Reshaping a nanobody against an ester cyclase

The target is an ester cyclase from Haloferacaceae: MRVADELWNKREYEVIKEEYDPLVEVHAFSDPDGIIGTDAVEEWARRYHDAFSDFHVELFDVTVRDDRVYGRYRLTGTHDGTLRSARGDIPATHRKMDTWGIVEARYEGGLCVEEWNSTVSMSMLSQFGVAPE

The starting nanobody, numbered sequentially rather than by an antibody scheme: QVQLVESGGGSVQAGGSLRLSCAASGYTDSIYTMAWFRQAPGKGDERVAVIRIGSGKSNYADSVKGRFTISQDNAKNTVYLQMNSLKPEDTALYYCASKPGSGFRSGYNNWGQGTQVTVSS

A model of the two together, with the target as the first chain:
């Protein structure tokens, strides 16, 4: 809840150290080798914020069970900057992104220690005109 | 079934260096992430370094960043922890752990027995 709003929508990067274990492991399709540690999470968020001036995430259907939090999210934004990634950079296309995904987060001691983000990446790339649909 | 065996611990003076090894055997193709943890007397476990096997992508706890380096030799199924500029507060039992690929819901599922590091002032 706080990460979607404070980090991703409001760009309040200090929340990362409040919500994530210092060596959190985040699994995302954009970074197939993973994102490790709070400094890497900030760099990851800044890549998207640099690429989409109006980046927005809507988190919904949030379910908490034991040490896990599950949710669905919708991502929107205008691709008006370069999107840097492990698979290469995508220069600004000025097209709209509107995609979705599922998140699972595991907590220990009140901090997220592991997170799985499964964004529909082929749909996103097709919206930019760089992958077949 | 992955087995992990640590080595390279010992006693050193403050400012010294040690290199720890974590040798993996068994079903090592299943390993996605390896990490070094430490446990000082009377304290909880601290994860000090993490490495993604293959790519070598890694990161460190703030307490050791700039002093410790995690690395891999995948031909030997071994991960190393190079510990430089050691301080008395680095004294702990150091142990390694492994975690399978991201499609599994479990955390670290194999643990070594540990190797003691003692840093005297």

All structures here are computer models, and every effect on binding is predicted from them, not measured.

The first round tries S102->W + G107->W in the binder's CDR3 loop, and is expected to reduce affinity. S102 only grazes the target's H27, and its replacement finds no steady partner. W107 does make more contact than the glycine, resting against the target's R106, V113 and E114. Added contact alone is evidently not enough, and the starting design remains the running best.

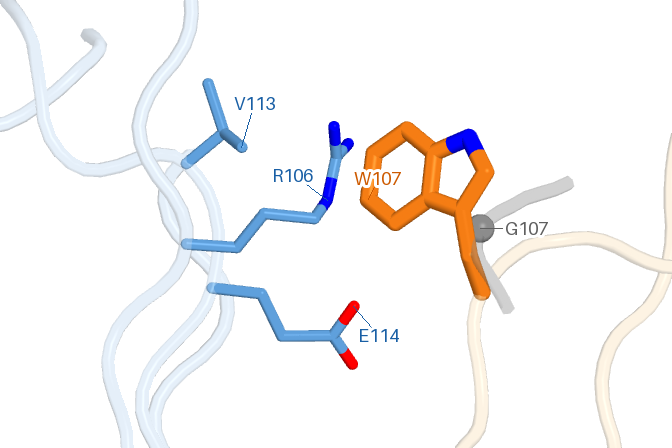
G107->W beside R106, V113 and E114, with the old side chain in gray, the new one in orange and these target residues in blue. Here and below, any dashes link polar atoms that lie close in one sampled model; the text counts only contacts that most of the models share.

Next comes V50->M + N59->K in CDR2, which falls far behind in the prediction. Both original residues lie against the target's L23 and I36, and N59 also hydrogen bonds to the target's D39 and the backbone of I36. The variant cannot be placed reliably on the target. Two longer side chains may simply not fit this patch.

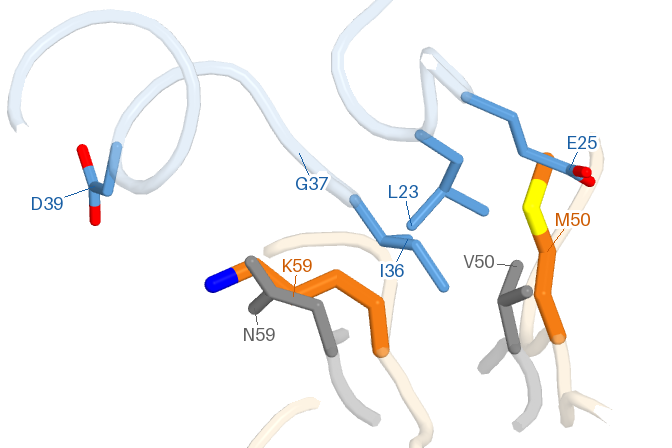
V50->M + N59->K near target residues L23, I36 and D39.

With Y32->Q + G107->N, predicted affinity is about unchanged. In CDR1, Y32 gives up its hydrogen bond to the backbone of the target's P32, and the glutamine just brushes the target's H27. N107 gains a hydrogen bond to the target's R106. Gains and losses may cancel, and neither swap is kept.

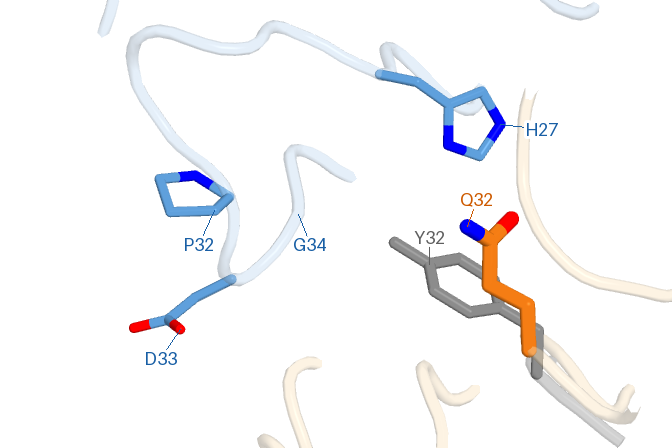
Y32->Q with the target's H27, P32, D33 and G34.

V50->T + N59->G comes out behind in the prediction. Threonine is about the size of valine but brings a hydroxyl to the target's greasy L23 and I36, while glycine removes the side chain that N59 uses for packing and hydrogen bonding. Either could hurt, though the modelled complex is too uncertain to show which.

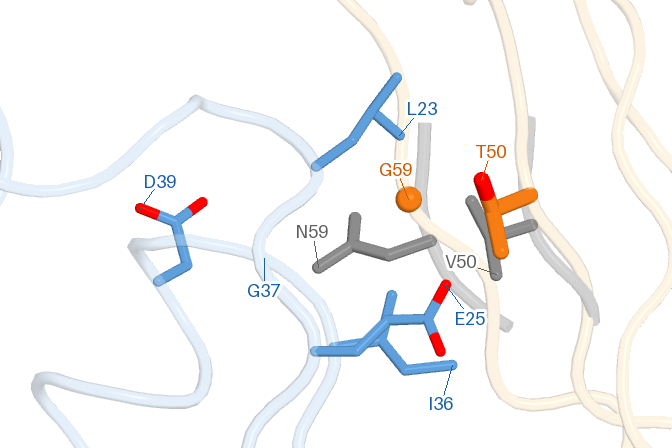
V50->T + N59->G beside L23, I36 and D39 of the target.

Elsewhere in CDR2, R52->L + S55->D is expected to reduce affinity sharply. In the running best, both residues touch D33 in a target loop, and R52 forms a salt bridge with it. No dependable binding pose emerges for the variant. Removing a positive charge and adding a negative one next to an aspartate plausibly turns attraction into repulsion.

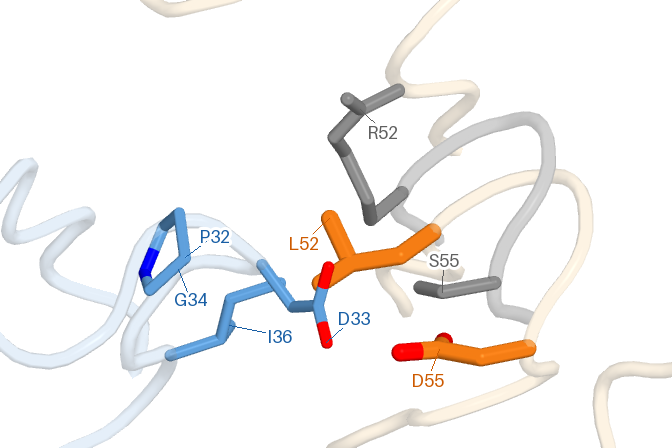
R52->L + S55->D around the target's P32, D33 and G34.

The sixth round, Y32->F + V50->M, lands far behind in the prediction. Phenylalanine lacks the hydroxyl that tyrosine can offer the backbone of the target's P32, and methionine puts a longer chain where valine meets the target's L23 and I36. The variant's placement is uncertain. M50 has now appeared in two large losses, which is suggestive, but each time it comes with another swap.

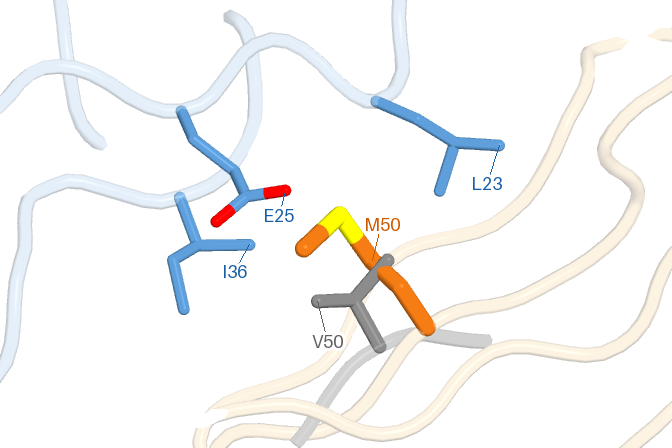
V50->M next to target residues L23, E25 and I36.

A large drop in affinity is predicted for K99->L + Y108->Q in CDR3. The binder's K99 forms salt bridges with E25 and E114, glutamates on the target's strands, and Y108 hydrogen bonds to the same E25. The model finds no convincing arrangement for the variant. Leucine cannot pair with an acid, which is a likely cost, although Q108 may contribute too.

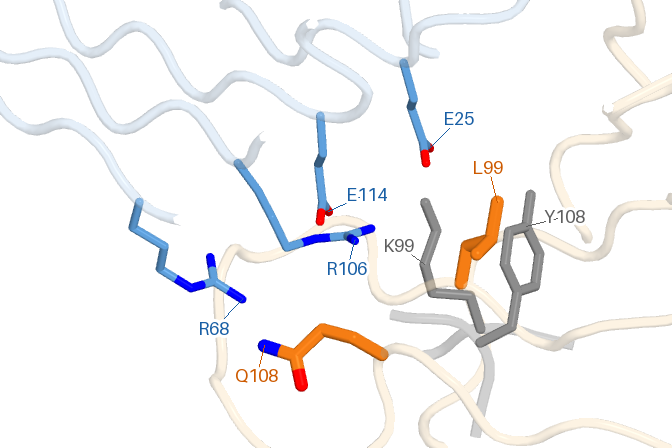
K99->L + Y108->Q with the target's E25, R68, R106 and E114.

Y32->E + F104->I comes out level in the prediction and is not carried forward. Binder position 32 again loses its bond to the target's P32 backbone, and position 104 loses a faint touch on the target's W116. Meanwhile the binder's R52 picks up hydrogen bonds to the target backbone at P32 and D33, perhaps compensating. The tyrosine looks replaceable.

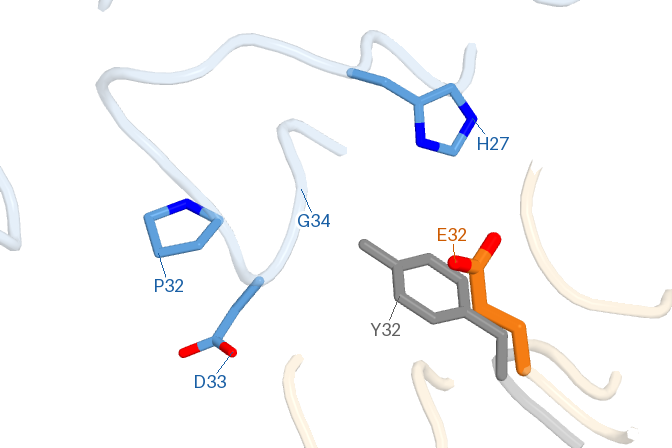
Y32->E near H27, P32 and D33 on the target.

The ninth round pairs N59->F + K99->G, and expected affinity falls steeply. Phenylalanine cannot reproduce the asparagine's hydrogen bonds to the target's I36 and D39, and glycine has no charge to offer the target's E25 and E114. With two polar sites changed at once and no trustworthy pose, the loss cannot be divided between them.

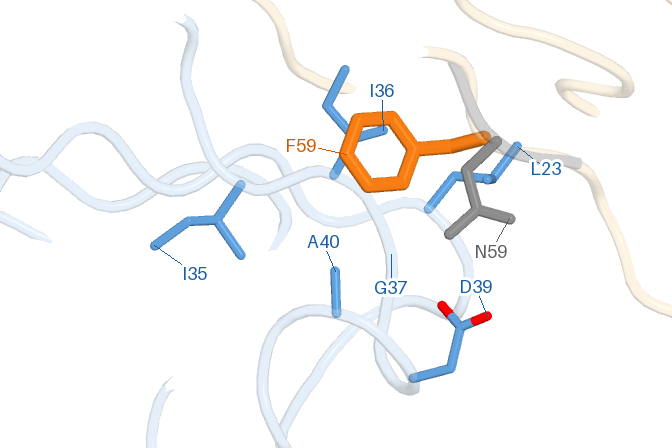
N59->F, laid onto the earlier design's pose, with target residues L23, I36 and D39.

N59->L + G107->M also trails far behind in the prediction. Leucine is close to asparagine in size, but its side chain cannot hydrogen bond to the target's I36 or D39. G107 has only a glancing contact with the target's R106 to lose. The new contacts are unresolved, yet every replacement of N59 has been part of a loss, suggesting that its amide matters.

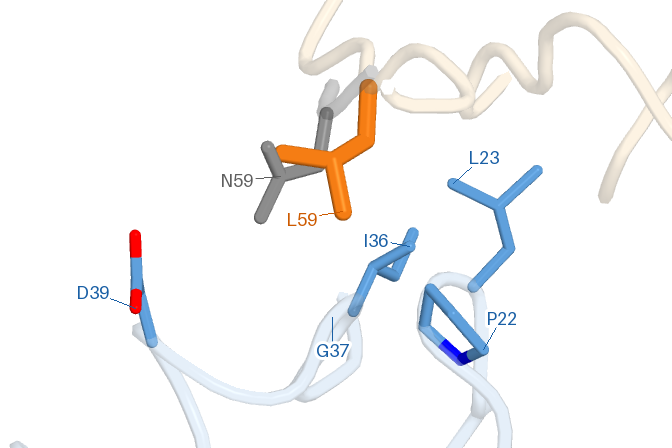
N59->L beside the target's L23, I36 and D39.

Back in CDR3, K99->Y + S106->V is expected to reduce affinity. The tyrosine still lies against the target's E25 and E114 and hydrogen bonds to E114, but the salt bridges are gone. V106 loses the serine's light touch on that same glutamate. A neutral hydrogen bond seems a poor substitute for lysine's charge.

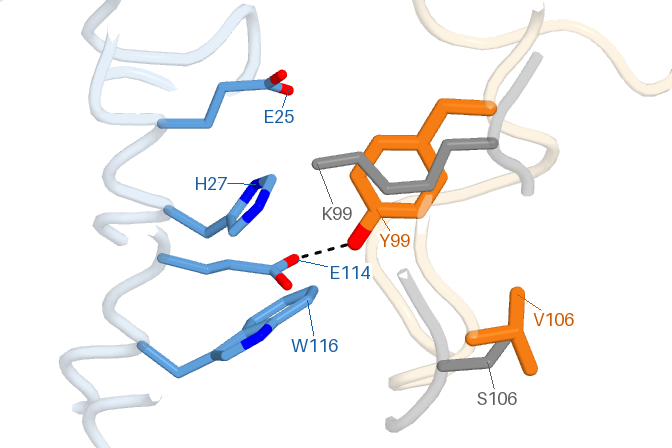
K99->Y + S106->V among target residues E25, H27, E114 and W116.

For R52->T + G107->S, the prediction is a heavy loss. Threonine is short and uncharged, so it cannot keep the salt bridge from R52 to the target's D33. That would fit the earlier leucine result at this position, but the variant has no reliable pose, and a cost from replacing the flexible G107 cannot be excluded.

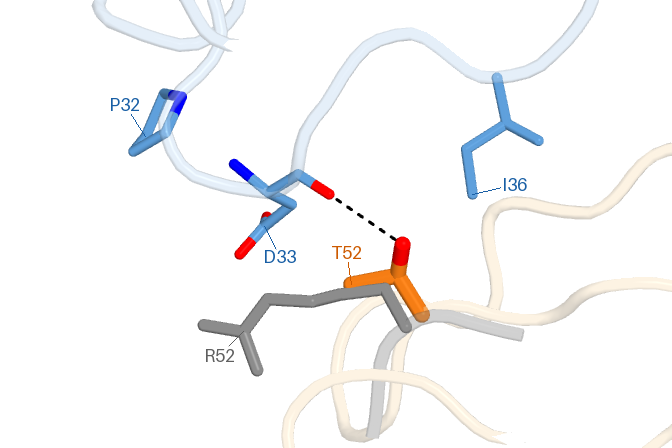
R52->T with P32, D33 and I36 of the target.

S102->D + Y108->F leaves expected affinity about where it was. F108 loses the tyrosine's hydrogen bond to the target's E25, and D102 makes no lasting contact. The binder's framework residue R47 trades its salt bridge with E25 for one with the target's E108. The tyrosine hydroxyl appears dispensable here, and the starting design is still the running best.

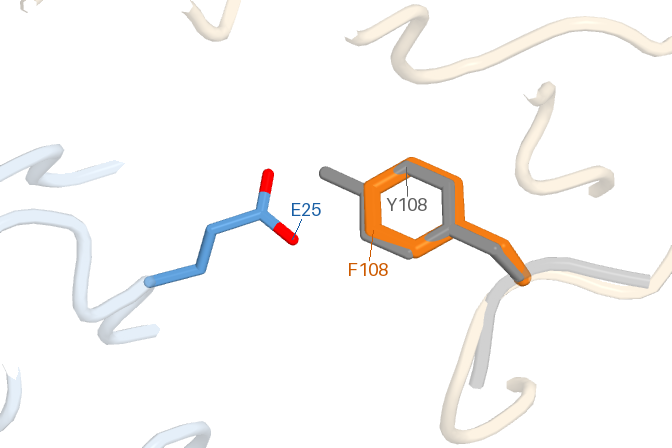
Y108->F next to the target's E25.

The next round, S102->D + R105->S, comes out far ahead in the prediction. R105 has no steady target partner, whereas S105 hydrogen bonds through its backbone to the target's R68. Position 102 shifts from skimming the target's H27 to skimming W116, and the binder's T33 and V50 settle against the target's E25. A less positive CDR3 may approach R68 more easily. D102 brought no net gain alongside F108, which points toward S105 or the combination, but neither swap is tested alone. Both are carried into the new running best.

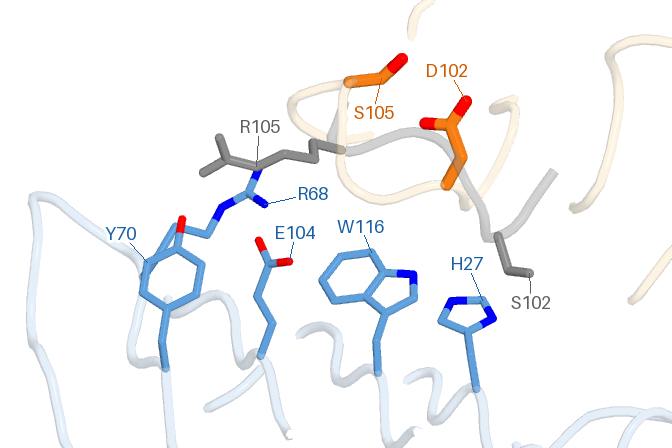
S102->D + R105->S near target residues H27, R68 and W116.

On that background, K57->V + G103->P is expected to enhance affinity. V57 keeps the lysine's contact with the target's D33 and adds a hydrophobic one with I36. P103 retains the glycine's backbone hydrogen bond to the target's R68 and lays its ring against W116, possibly stiffening the loop as well. The binder's K99 also no longer sits close to the like charge of the target's R106. Either swap could be responsible, and both join the running best.

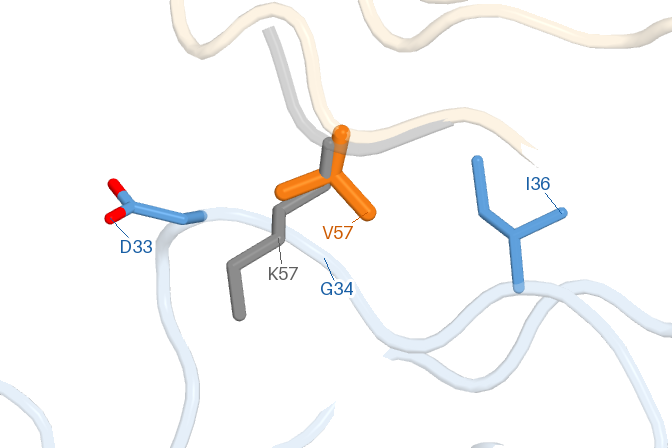
K57->V beside the target's D33, G34 and I36.

K99->Y + G101->M drops far behind this design in the prediction. Y99 hydrogen bonds to the target's E114 and leans on W116, but again forfeits the salt bridges. M101 loses the glycine's backbone hydrogen bonds to the target's H27 and W116, and the binder's P103 lets go of the target's R68 and W116. The added bulk probably unseats this stretch of CDR3.

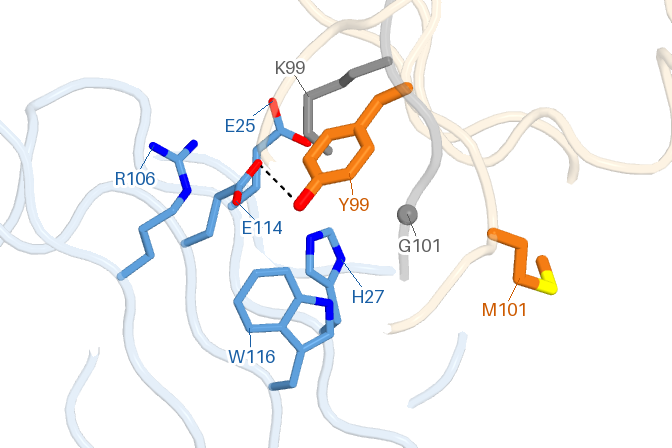
K99->Y + G101->M with target residues E25, H27, E114 and W116.

With K99->R + P103->Q, affinity is expected to fall substantially. R99 keeps the salt bridges to the target's E25 and E114. Q103 maintains contact with the target's R68 and W116 and adds a hydrogen bond to E104. These contacts hardly explain so large a loss. Arginine does bring its charge close to the target's R106, and losing proline may loosen the loop.

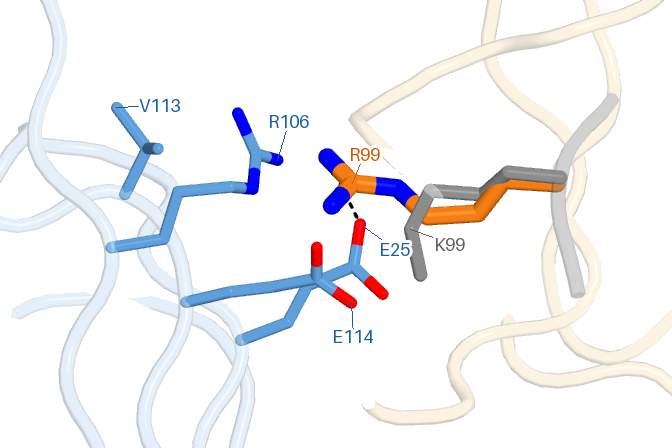
K99->R among the target's E25, R106, V113 and E114.

P100->R + G107->M comes out far behind in the prediction. Neither position makes much contact before or after, so the damage looks indirect. The binder's G101 loses its bond to the target's W116, P103 separates from the target's R68 and W116, and K99 again nears the target's R106. New hydrogen bonds from the binder's S106 do not make up the difference. The original residues may help set the loop's shape.

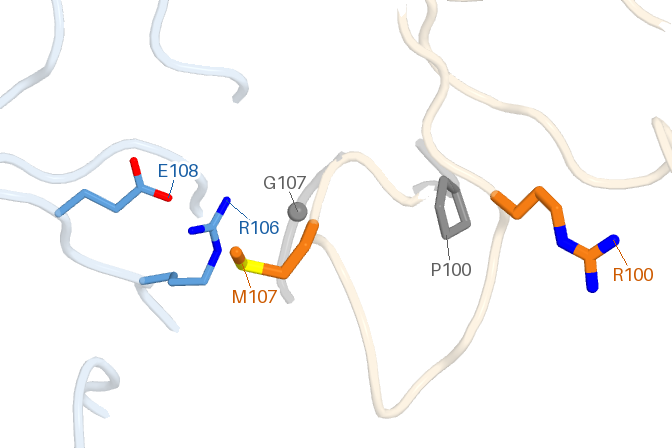
P100->R + G107->M with R106 and E108 of the target.

The best design overall carries K57->V + S102->D + G103->P + R105->S. Its interface is modelled with confidence, and it comes out far ahead of the start in the prediction.

Its sequence is: QVQLVESGGGSVQAGGSLRLSCAASGYTDSIYTMAWFRQAPGKGDERVAVIRIGSGVSNYADSVKGRFTISQDNAKNTVYLQMNSLKPEDTALYYCASKPGDPFSSGYNNWGQGTQVTVSS

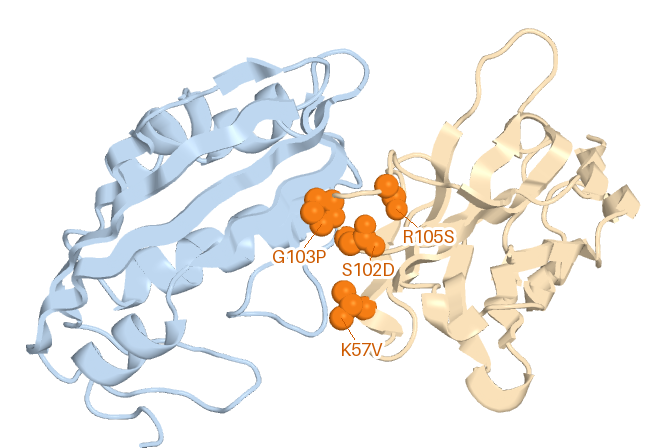
The whole final complex, with the target in pale blue, the binder in pale orange and the side chains that differ from the start as orange spheres.

Against this target, the predictions favor a binder that covers a small hydrophobic patch and pairs with the acids around it. Over the target's L23 and I36, that means compact valines at binder positions 50 and 57 and an asparagine at 59 that both packs and hydrogen bonds. At binder position 99, lysine bridges the target's E25 and E114, and every variant replacing it fares worse, even with arginine. The framework's R47 and K65 supply further salt bridges, though neither is varied. Keeping the binder's R52 also looks prudent, although its early salt bridge to the target's D33 is not among the final contacts.

In CDR3, the predictions favor a loop whose backbone can reach the target's H27, R68 and W116, with glycine at 101, proline at 103, and serine at 105 alongside aspartate at 102. The binder's Y32 and Y108 tolerate some substitutions. The things to avoid appear to be added bulk at binder positions 50, 100, 101 and 107, negative charge beside the target's D33, and positive charge crowding the target's R68 or R106.